Antibody Fv mutants against a Desulfovibrio phage tail assembly chaperone-like protein

A lone tryptophan sits in the C-terminal loop of the target, a phage tail assembly chaperone-like domain-containing protein from Desulfovibrio. The site spans that loop and neighboring helices. All structures here were modeled, so every effect on binding is a prediction.

Target sequence: MAARASRLRAARDALLAATDKFMLADYPISSAELVEVKSYRQMLRDLPAQEGAPFDGGGDDTPWPAIPQL

Starting Fv: VH: QVQLQQSGADLVRPGASVKLSCTASGFTFTNYPMHWVKQRPEQGLEWIGRIIPKTGKTKYAPKFQDKATLTADTSSNTAYLQLSSLTSEDTAVYYCGRGNPLASWGQGTTLTVSS VL: DIVMTQSQKLMSTSVGDRVSITCKASQIVGLFVAWYQQKPGQSPKPLIYLTSFRHTGVPDRFTGSGSGTDFTLTINNVQSDDLADYFCLQLFYGPNTFGAGTKLELK

In silico complex, binder last:
């Protein structure tokens, strides 16, 4: 439980960090794409509090939100 | 336990349409995006698109925008790939896969388009 | 489209060796890279997701690494069962794109 929760948050934080660049004001991204990235990031932030968390701790059965497909 | 069972091999004539299926079991179907991939020996693997079963929202590779239609039936846990106006270029093995990321793959469906 | 380049089409190795298969993206793709193993007549089998996370049941002798544009699948202590095609996938940008593959064979 505690180890899986820690692994889930670590993997989630890595995905947030990998998408931080899109939040820069001058990053070349369309308005529609930015909305998708923001939604993805919000779903990532919400994942550890979701019913059933920590799932398998960030593995194959963790219900990761859909990747934006920019 | 995660299983993606694809429909059987199909032989079709040019100009026809075909609808390939991918039935999911062992997981909550609406929690995961479903992807489709085309494989040909000389062209390798090509991503066709993905569908979010909960909302029906799709994304397609531009190459497949006018060729492929993705749908999902949440009551039967089945994803579908419809291919229209078939040509010999559509002869391939087609895979479905569960996203997050693309981890679980079906066994593949061989489609042959021949006159 | 993002091109995923696997510069080696064929790699020869011996049982017990350490092999590194590389994949280079034509632009930064972050952590959103996966690796697959495929044997003739079979569907691809997942090895690595999010650059470095092993899928369930994948032996720990398979490791993934990299960042930005440069990604590596490392196979330590190669076994005869590891003879297969290996390909990378980037998952963040549409269309998702695969590398052309690297075939691993025994000397």
């Amino acid at each position: 439980m505690a180890a899986r929760a820690s692994r889930l948050r670590a993997a989630r934080d890595a995905l947030l960090a990998a998408t931080d660049k899109f939040m820069l004001a001058d990053y070349p991204i369309s308005s529609a794409e930015l909305v998708e990235v923001k939604s993805y990031r919000q779903m990532l932030r919400d994942l550890p509090a979701q019913e059933g968390a920590p799932f398998d701790g960030g593995g194959d059965d963790t219900p990761w939100p859909a990747i934006p497909q920019l | 336990q995660v299983q993606l069972q694809q429909s059987g091999a199909d032989l079709v004539r040019p100009g026809a349409s075909v609808k390939l299926s991918c039935t999911a079991s062992g997981f909550t179907f609406t929690n995961y995006p479903m992807h489709w991939v085309k494989q040909r020996p000389e062209q390798g693997l090509e991503w066709i698109g993905r569908i979010i079963p909960k909302t029906g929202k799709t994304k397609y590779a531009p190459k497949f925008q006018d060729k492929a239609t993705l749908t999902a039936d949440t009551s039967s846990n089945t994803a579908y790939l419809q291919l229209s106006s078939l040509t010999s270029e559509d002869t391939a093995v087609y895979y479905c896969g569960r996203g997050n990321p693309l981890a679980s793959w079906g066994q593949g469906t061989t489609l042959t388009v021949s006159s | 489209d993002i091109v995923m380049t696997q510069s080696q089409k064929l790699m020869s190795t011996s049982v017990g060796d350490r092999v590194s298969i590389t994949c280079k993206a034509s632009q930064i793709v972050g952590l959103f890279v996966a690796w697959y193993q495929q044997k003739p007549g079979q569907s691809p089998k997942p090895l690595i997701y999010l650059t470095s996370f092993r899928h369930t049941g994948v032996p720990d002798r398979f490791t993934g690494s990299g960042s930005g544009t440069d990604f590596t699948l490392t196979i330590n202590n190669v076994q005869s069962d590891d003879l297969a095609d290996y390909f990378c996938l980037q998952l963040f940008y549409g269309p998702n794109t695969f590398g052309a593959g690297t075939k691993l064979e025994l000397k």

H: and L: mark the antibody's heavy and light chains, each numbered sequentially; unprefixed residues belong to the target. Each mutant was made from and compared with the reference, the best design up to that point.

H:Pro101→Phe, in CDR-H3, gave much higher predicted affinity. Proline had made no steady contact, whereas the phenyl ring lay against Gly59 and Trp64, probably covering nonpolar surface that had gone unused. This mutant became the reference.

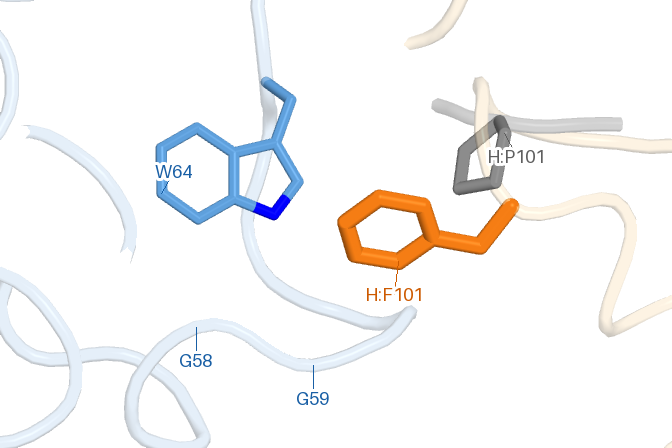
H:Pro101→Phe near Gly59 and Trp64, with the old side chain gray, the new one orange and target residues blue. The close-ups each come from a single predicted structure, whose polar contacts are dashed; a bond that most other predictions lack is treated as absent in the text.

With H:Ile52→Leu and H:Arg98→His, the Fv was expected to be a far weaker binder. Leucine touched Ala66 from CDR-H2 as isoleucine had. In CDR-H3, however, histidine lost arginine's salt bridges to Asp60 and Asp61 and its hydrogen bond to the Asp60 backbone, the likelier source of the damage.

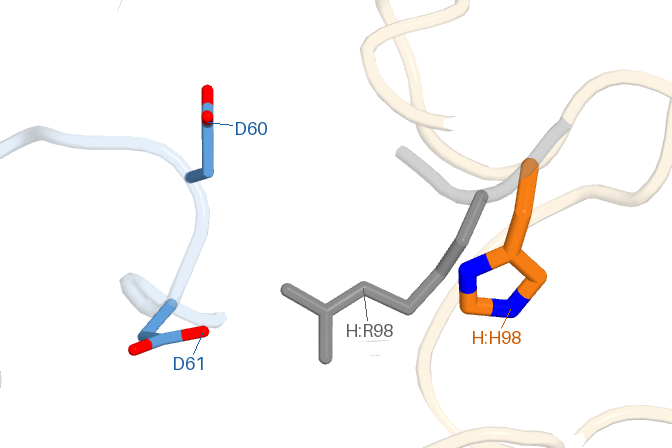
H:Arg98→His beside Asp60 and Asp61.

H:Tyr32→Val, in CDR-H1, underperformed badly in silico. Tyrosine had hydrogen-bonded to the Asp61 backbone and rested against Asp61 and Pro63. The short valine held none of these contacts, the pose shifted, and the salt bridges from H:Arg98 to Asp61 and H:Lys59 to Glu36 disappeared.

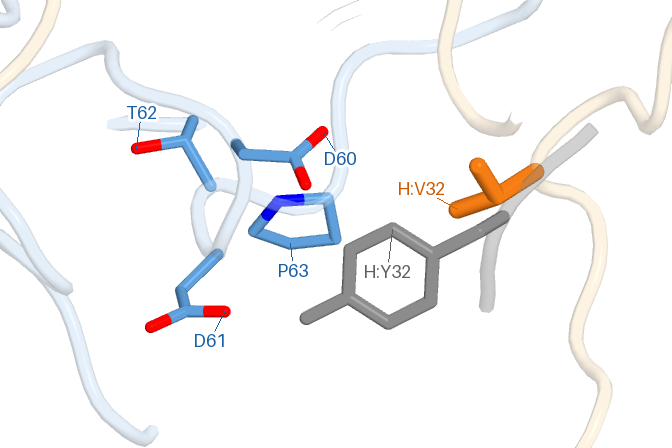
H:Tyr32→Val with the Asp60 to Pro63 stretch.

Combining H:Asn100→Ala and H:Phe101→Ile left predicted affinity about unchanged. Alanine gave up asparagine's hydrogen bonds to the Pro65 and Ile67 backbone but touched Trp64, while isoleucine kept Trp64 and lost Gly59. Nonpolar contact may have made up for the missing bonds. The reference stayed as it was.

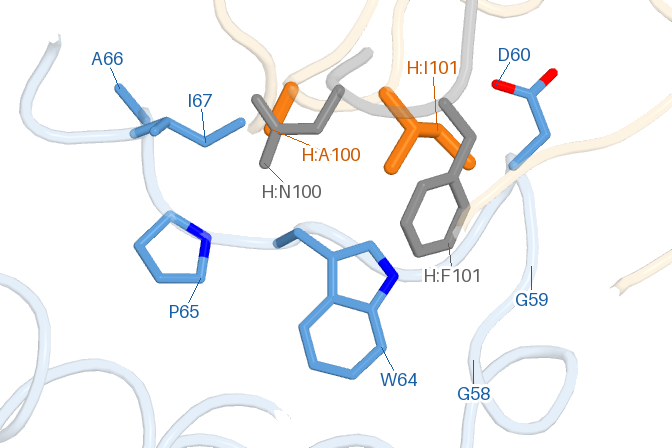
H:Asn100→Ala and H:Phe101→Ile near Gly59, Trp64, Pro65 and Ile67.

The CDR-H3 pair H:Asn100→Ala and H:Ala103→Leu outperformed the reference in silico. H:Ala100 traded the same backbone bonds for packing against Trp64 and Ile67, H:Leu103 met Asp60 as alanine had, and H:Phe101 now reached Leu15 and Ile67. A better-seated hydrophobic cluster was a plausible cause, though neither mutation was tested alone. Both were carried forward.

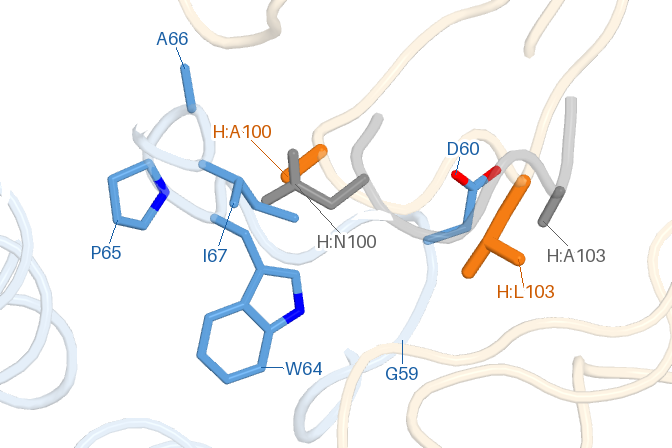
H:Asn100→Ala and H:Ala103→Leu among Asp60, Trp64 and Ile67.

A mutant with H:Phe101→Leu and L:Asn96→Ser was expected to bind about as well as the new reference. Leucine lost Leu15 and Ile67 but stayed on Trp64, and serine preserved the CDR-L3 hydrogen bond to Gln69. Covering the tryptophan seemed to matter more than aromaticity. Neither mutation was kept.

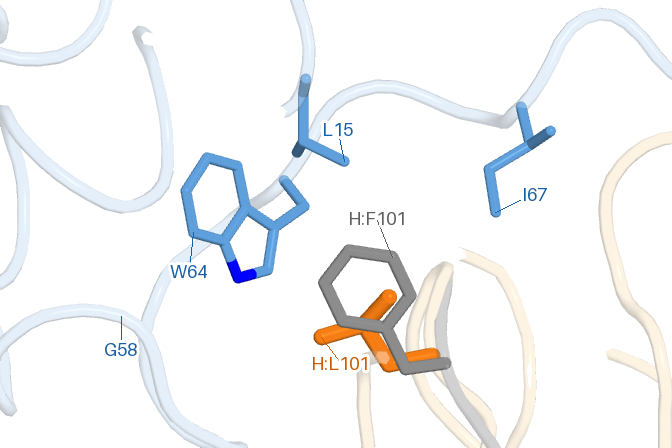
H:Phe101→Leu with Leu15, Trp64 and Ile67.

Predicted affinity was lower for H:Leu103→Tyr with L:Gly94→Ser. Tyrosine added hydrogen bonds to Trp64 and the Gly58 backbone and packed more widely, while serine settled against Gln69, which glycine had only grazed. Although L:His55 lost Asp60, the contacts did not readily explain the decline.

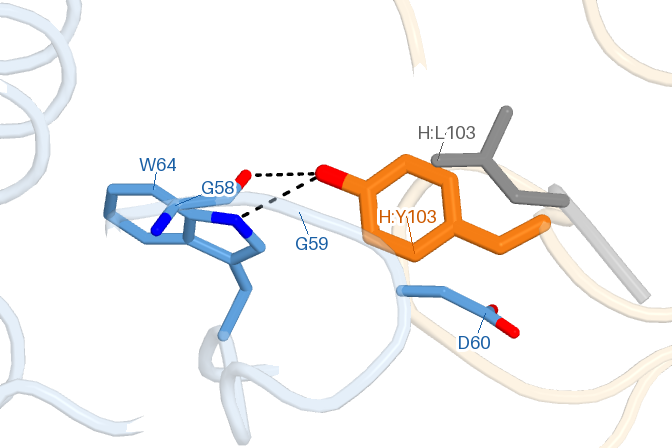
H:Leu103→Tyr beside Gly58, Gly59, Asp60 and Trp64.

H:Tyr32→Glu plus L:Leu31→Asp produced a large drop in predicted affinity. Glutamate kept only the Pro63 contact, and H:Arg98 lost its salt bridge to Asp60. In CDR-L1, aspartate scarcely reached the helix where leucine had covered Ala14 and Ala18. Both charges looked poorly placed, one near an acidic loop and the other facing nonpolar surface.

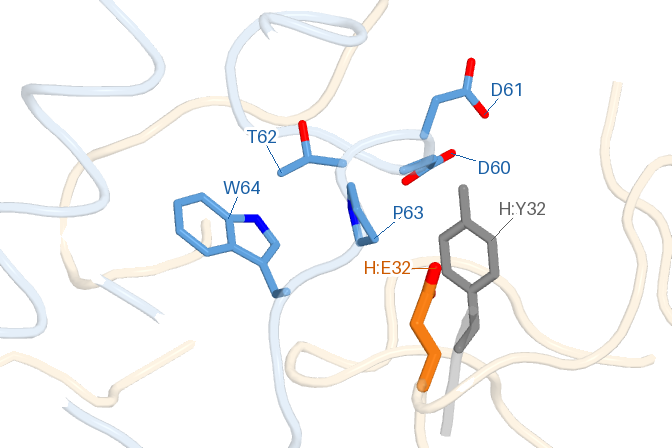
H:Tyr32→Glu near Asp60, Asp61 and Pro63.

H:Arg50→Met with L:Tyr93→Ser was expected to be a weaker binder. Methionine packed against Ala66, which arginine had only brushed, but H:Ile52 lost that contact. In CDR-L3, serine bonded to the Leu70 backbone while giving up tyrosine's hydrogen bond to Lys21 and its packing against Phe22 and Leu70. Uncovering those hydrophobic residues may have contributed.

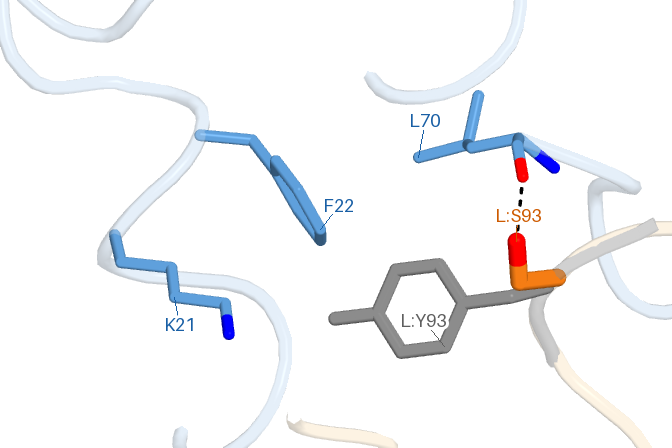
L:Tyr93→Ser with Lys21, Phe22 and Leu70.

On its own, H:Arg98→His underperformed in silico. Histidine managed a hydrogen bond to Asp60 but no salt bridge to either aspartate. Being shorter and mostly neutral, it was probably a poor substitute for a guanidinium group at this acidic spot.

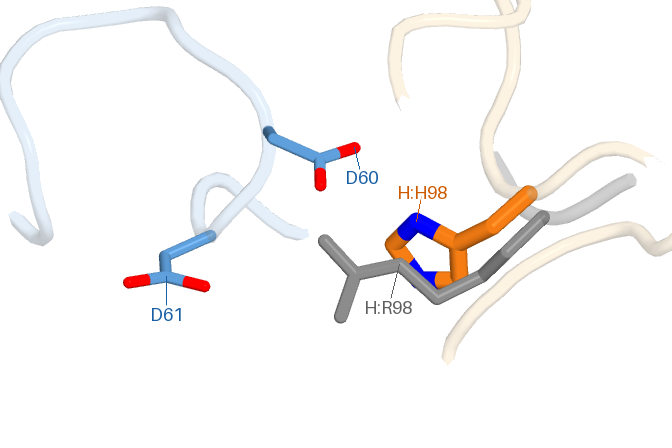
H:Arg98→His next to Asp60 and Asp61.

Predicted affinity was much lower after H:Tyr32→Leu. Leucine still touched Pro63 but could not hydrogen-bond to the Asp61 backbone, and the H:Arg98 salt bridge to Asp61 vanished, as it had with valine. This suggested that tyrosine also helped align the loop with the arginine.

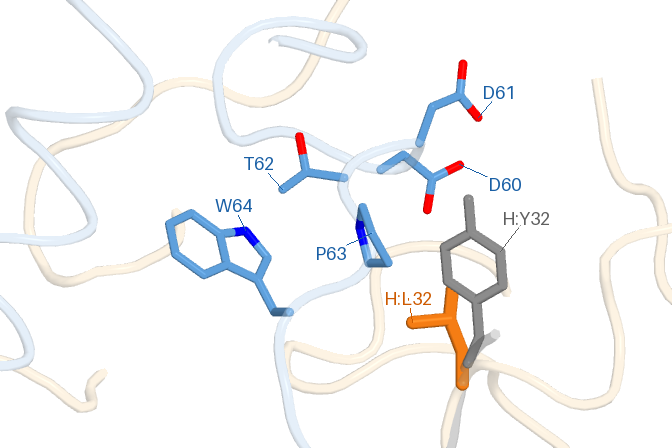
H:Tyr32→Leu facing Asp61, Thr62 and Pro63.

H:Ala100→Met together with H:Ser104→Arg fell far below the reference in silico. Methionine added Leu15 to alanine's contacts with Trp64 and Ile67, and arginine replaced a hydrogen bond to Asp60 with a salt bridge. Those apparent gains did not account for the result. Crowding in CDR-H3 was possible, since H:Phe101 lost Ile67 and H:Arg98 no longer packed against Asp60.

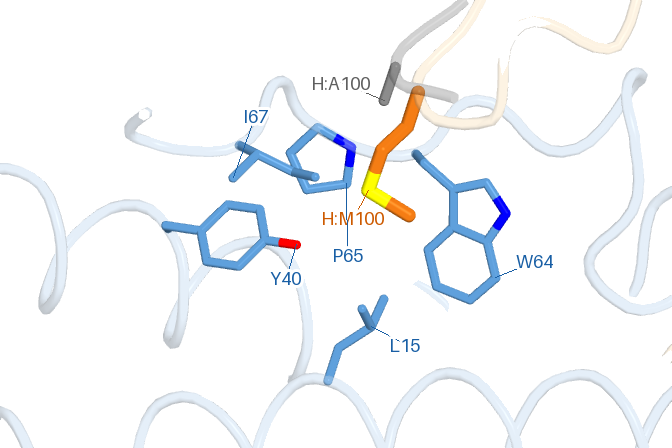
H:Ala100→Met among Leu15, Trp64 and Ile67.

The mutant carrying H:Tyr32→Val and L:Leu91→Val was expected to be a much weaker binder. H:Val32 touched only Pro63, and H:Arg98 again lost its bridge to Asp61. L:Val91 met Ile67, but its backbone no longer bonded to Gln69. Given its earlier showing alone, the heavy-chain mutation could have been enough to explain the drop.

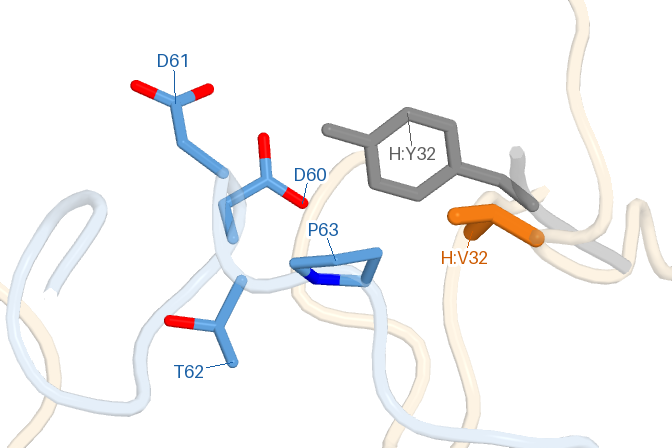
H:Tyr32→Val alongside Asp61 and Pro63.

For H:Arg98→Tyr with L:Leu31→Pro, predicted affinity was far lower. The uncharged tyrosine made no lasting contact where arginine had bridged both aspartates, and proline kept Ala18 but lost Ala14. The missing charge was a likely cause, though proline's share could not be separated.

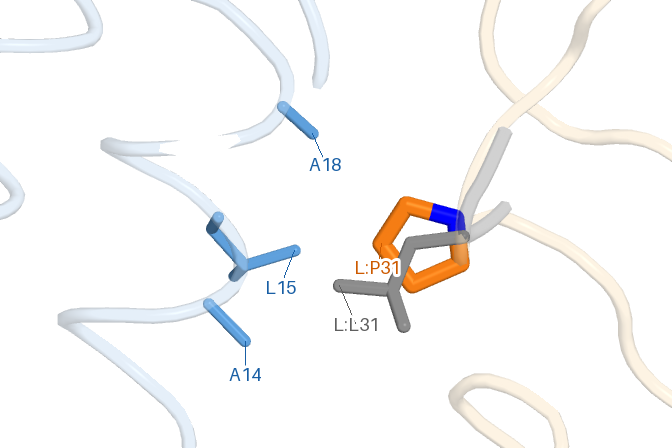
L:Leu31→Pro opposite Ala14, Leu15 and Ala18.

Pairing H:Tyr32→Leu with L:Tyr49→Asn underperformed by a wide margin in silico. Leucine again retained only Pro63, and H:Arg98 lost its bridges to both aspartates. At the light-chain framework position, asparagine hardly reached Gly58, whose backbone tyrosine had hydrogen-bonded. The target loop thus appeared to lose support from both chains.

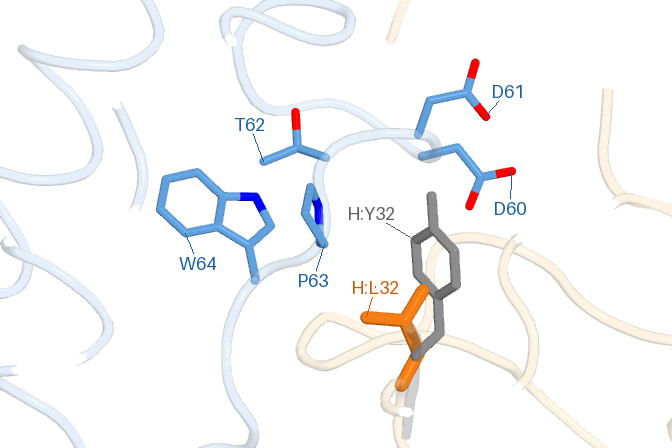
H:Tyr32→Leu with Asp60, Asp61 and Pro63.

L:Leu31→Ala with L:Leu50→Ile was expected to be a stronger binder. Alanine largely withdrew from Ala14 and Ala18, while the CDR-L2 isoleucine kept Leu15 and added Ala11. Nearby, L:Phe32 gained Thr19 and Tyr40, and L:Tyr49 formed a hydrogen bond to Arg7. The pair may have let the light chain sit more snugly on the helix, and this mutant became the reference.

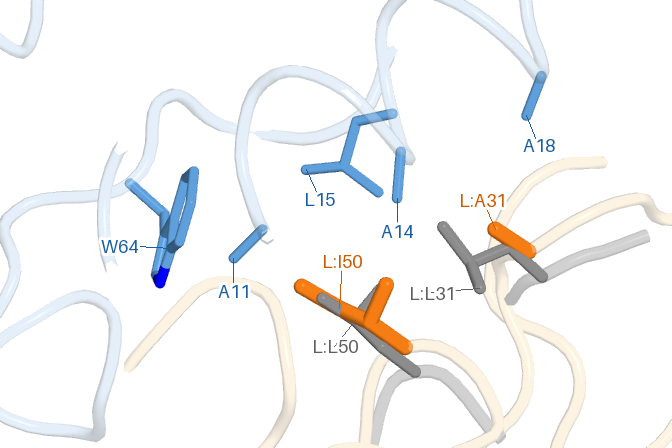
L:Leu31→Ala and L:Leu50→Ile along Ala11, Ala14, Leu15 and Ala18.

L:Ile50→Ser and L:Phe92→Arg together gave sharply lower predicted affinity. Serine lost Ala11 and only skimmed Leu15. Arginine still touched Phe22 and Leu70 and bonded to the Pro68 backbone, but phenylalanine's packing against Thr19, Ile67 and Pro68 was gone, as were the backbone pairings with Gln69 and Leu70. Both polar replacements probably suited these largely hydrophobic surfaces poorly.

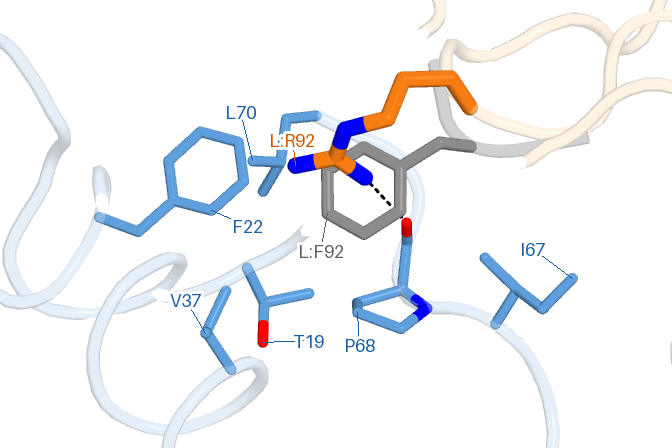
L:Phe92→Arg among Thr19, Phe22, Ile67, Pro68 and Leu70.

L:Tyr49→Pro underperformed heavily in silico. Tyrosine had hydrogen-bonded to Arg7 and the Gly58 backbone, whereas proline held no steady contact. L:Phe53 and L:Arg54 also lost Arg7, so proline may have disturbed the adjoining CDR-L2 as well.

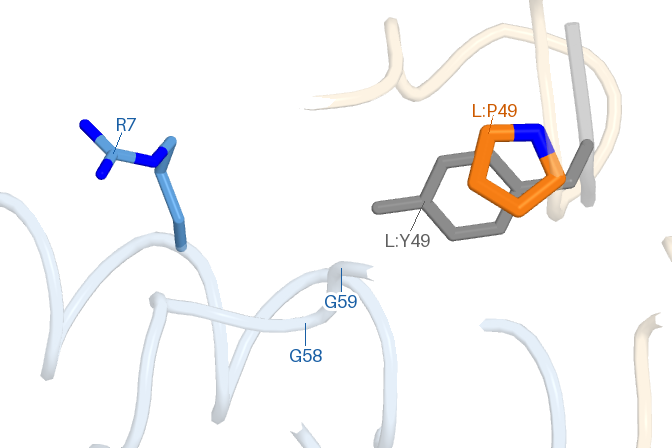
L:Tyr49→Pro near Arg7, Gly58 and Gly59.

The best design overall carried H:Asn100→Ala, H:Pro101→Phe, H:Ala103→Leu, L:Leu31→Ala and L:Leu50→Ile. Its interface was modeled with confidence, and its predicted affinity was much higher than that of the starting Fv.

Final Fv: VH: QVQLQQSGADLVRPGASVKLSCTASGFTFTNYPMHWVKQRPEQGLEWIGRIIPKTGKTKYAPKFQDKATLTADTSSNTAYLQLSSLTSEDTAVYYCGRGAFLLSWGQGTTLTVSS VL: DIVMTQSQKLMSTSVGDRVSITCKASQIVGAFVAWYQQKPGQSPKPLIYITSFRHTGVPDRFTGSGSGTDFTLTINNVQSDDLADYFCLQLFYGPNTFGAGTKLELK

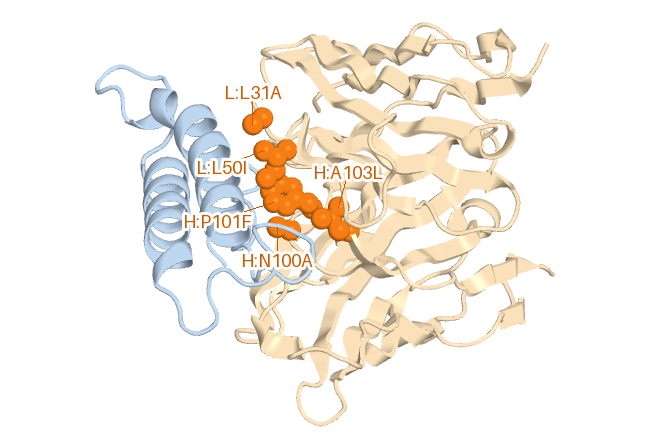
The final complex, with the target pale blue, the binder pale orange and side chains that differ from the start as orange spheres.

Against this target, the predictions favored H:Tyr32 and H:Arg98 on the acidic Asp60–Asp61 loop, supplying backbone hydrogen bonds and a long, positively charged side chain, with L:Tyr49 linking Gly58 to Arg7. Trp64 called for a sizable hydrophobe at H:101, where phenylalanine was kept and leucine or isoleucine was tolerated in double mutants. Alanine at H:100 with leucine at H:103 suited its surroundings.

On the helix, the favored combination was alanine at L:31 with isoleucine at L:50. The aromatic L:Phe92 and L:Tyr93 appeared to suit the region of Phe22 and Leu70, though they were changed only in double mutants. The predictions argued against replacing H:Tyr32, H:Arg98 or L:Tyr49 and, less directly, against polar residues on the hydrophobic patches or extra bulk in CDR-H3 merely to add contacts.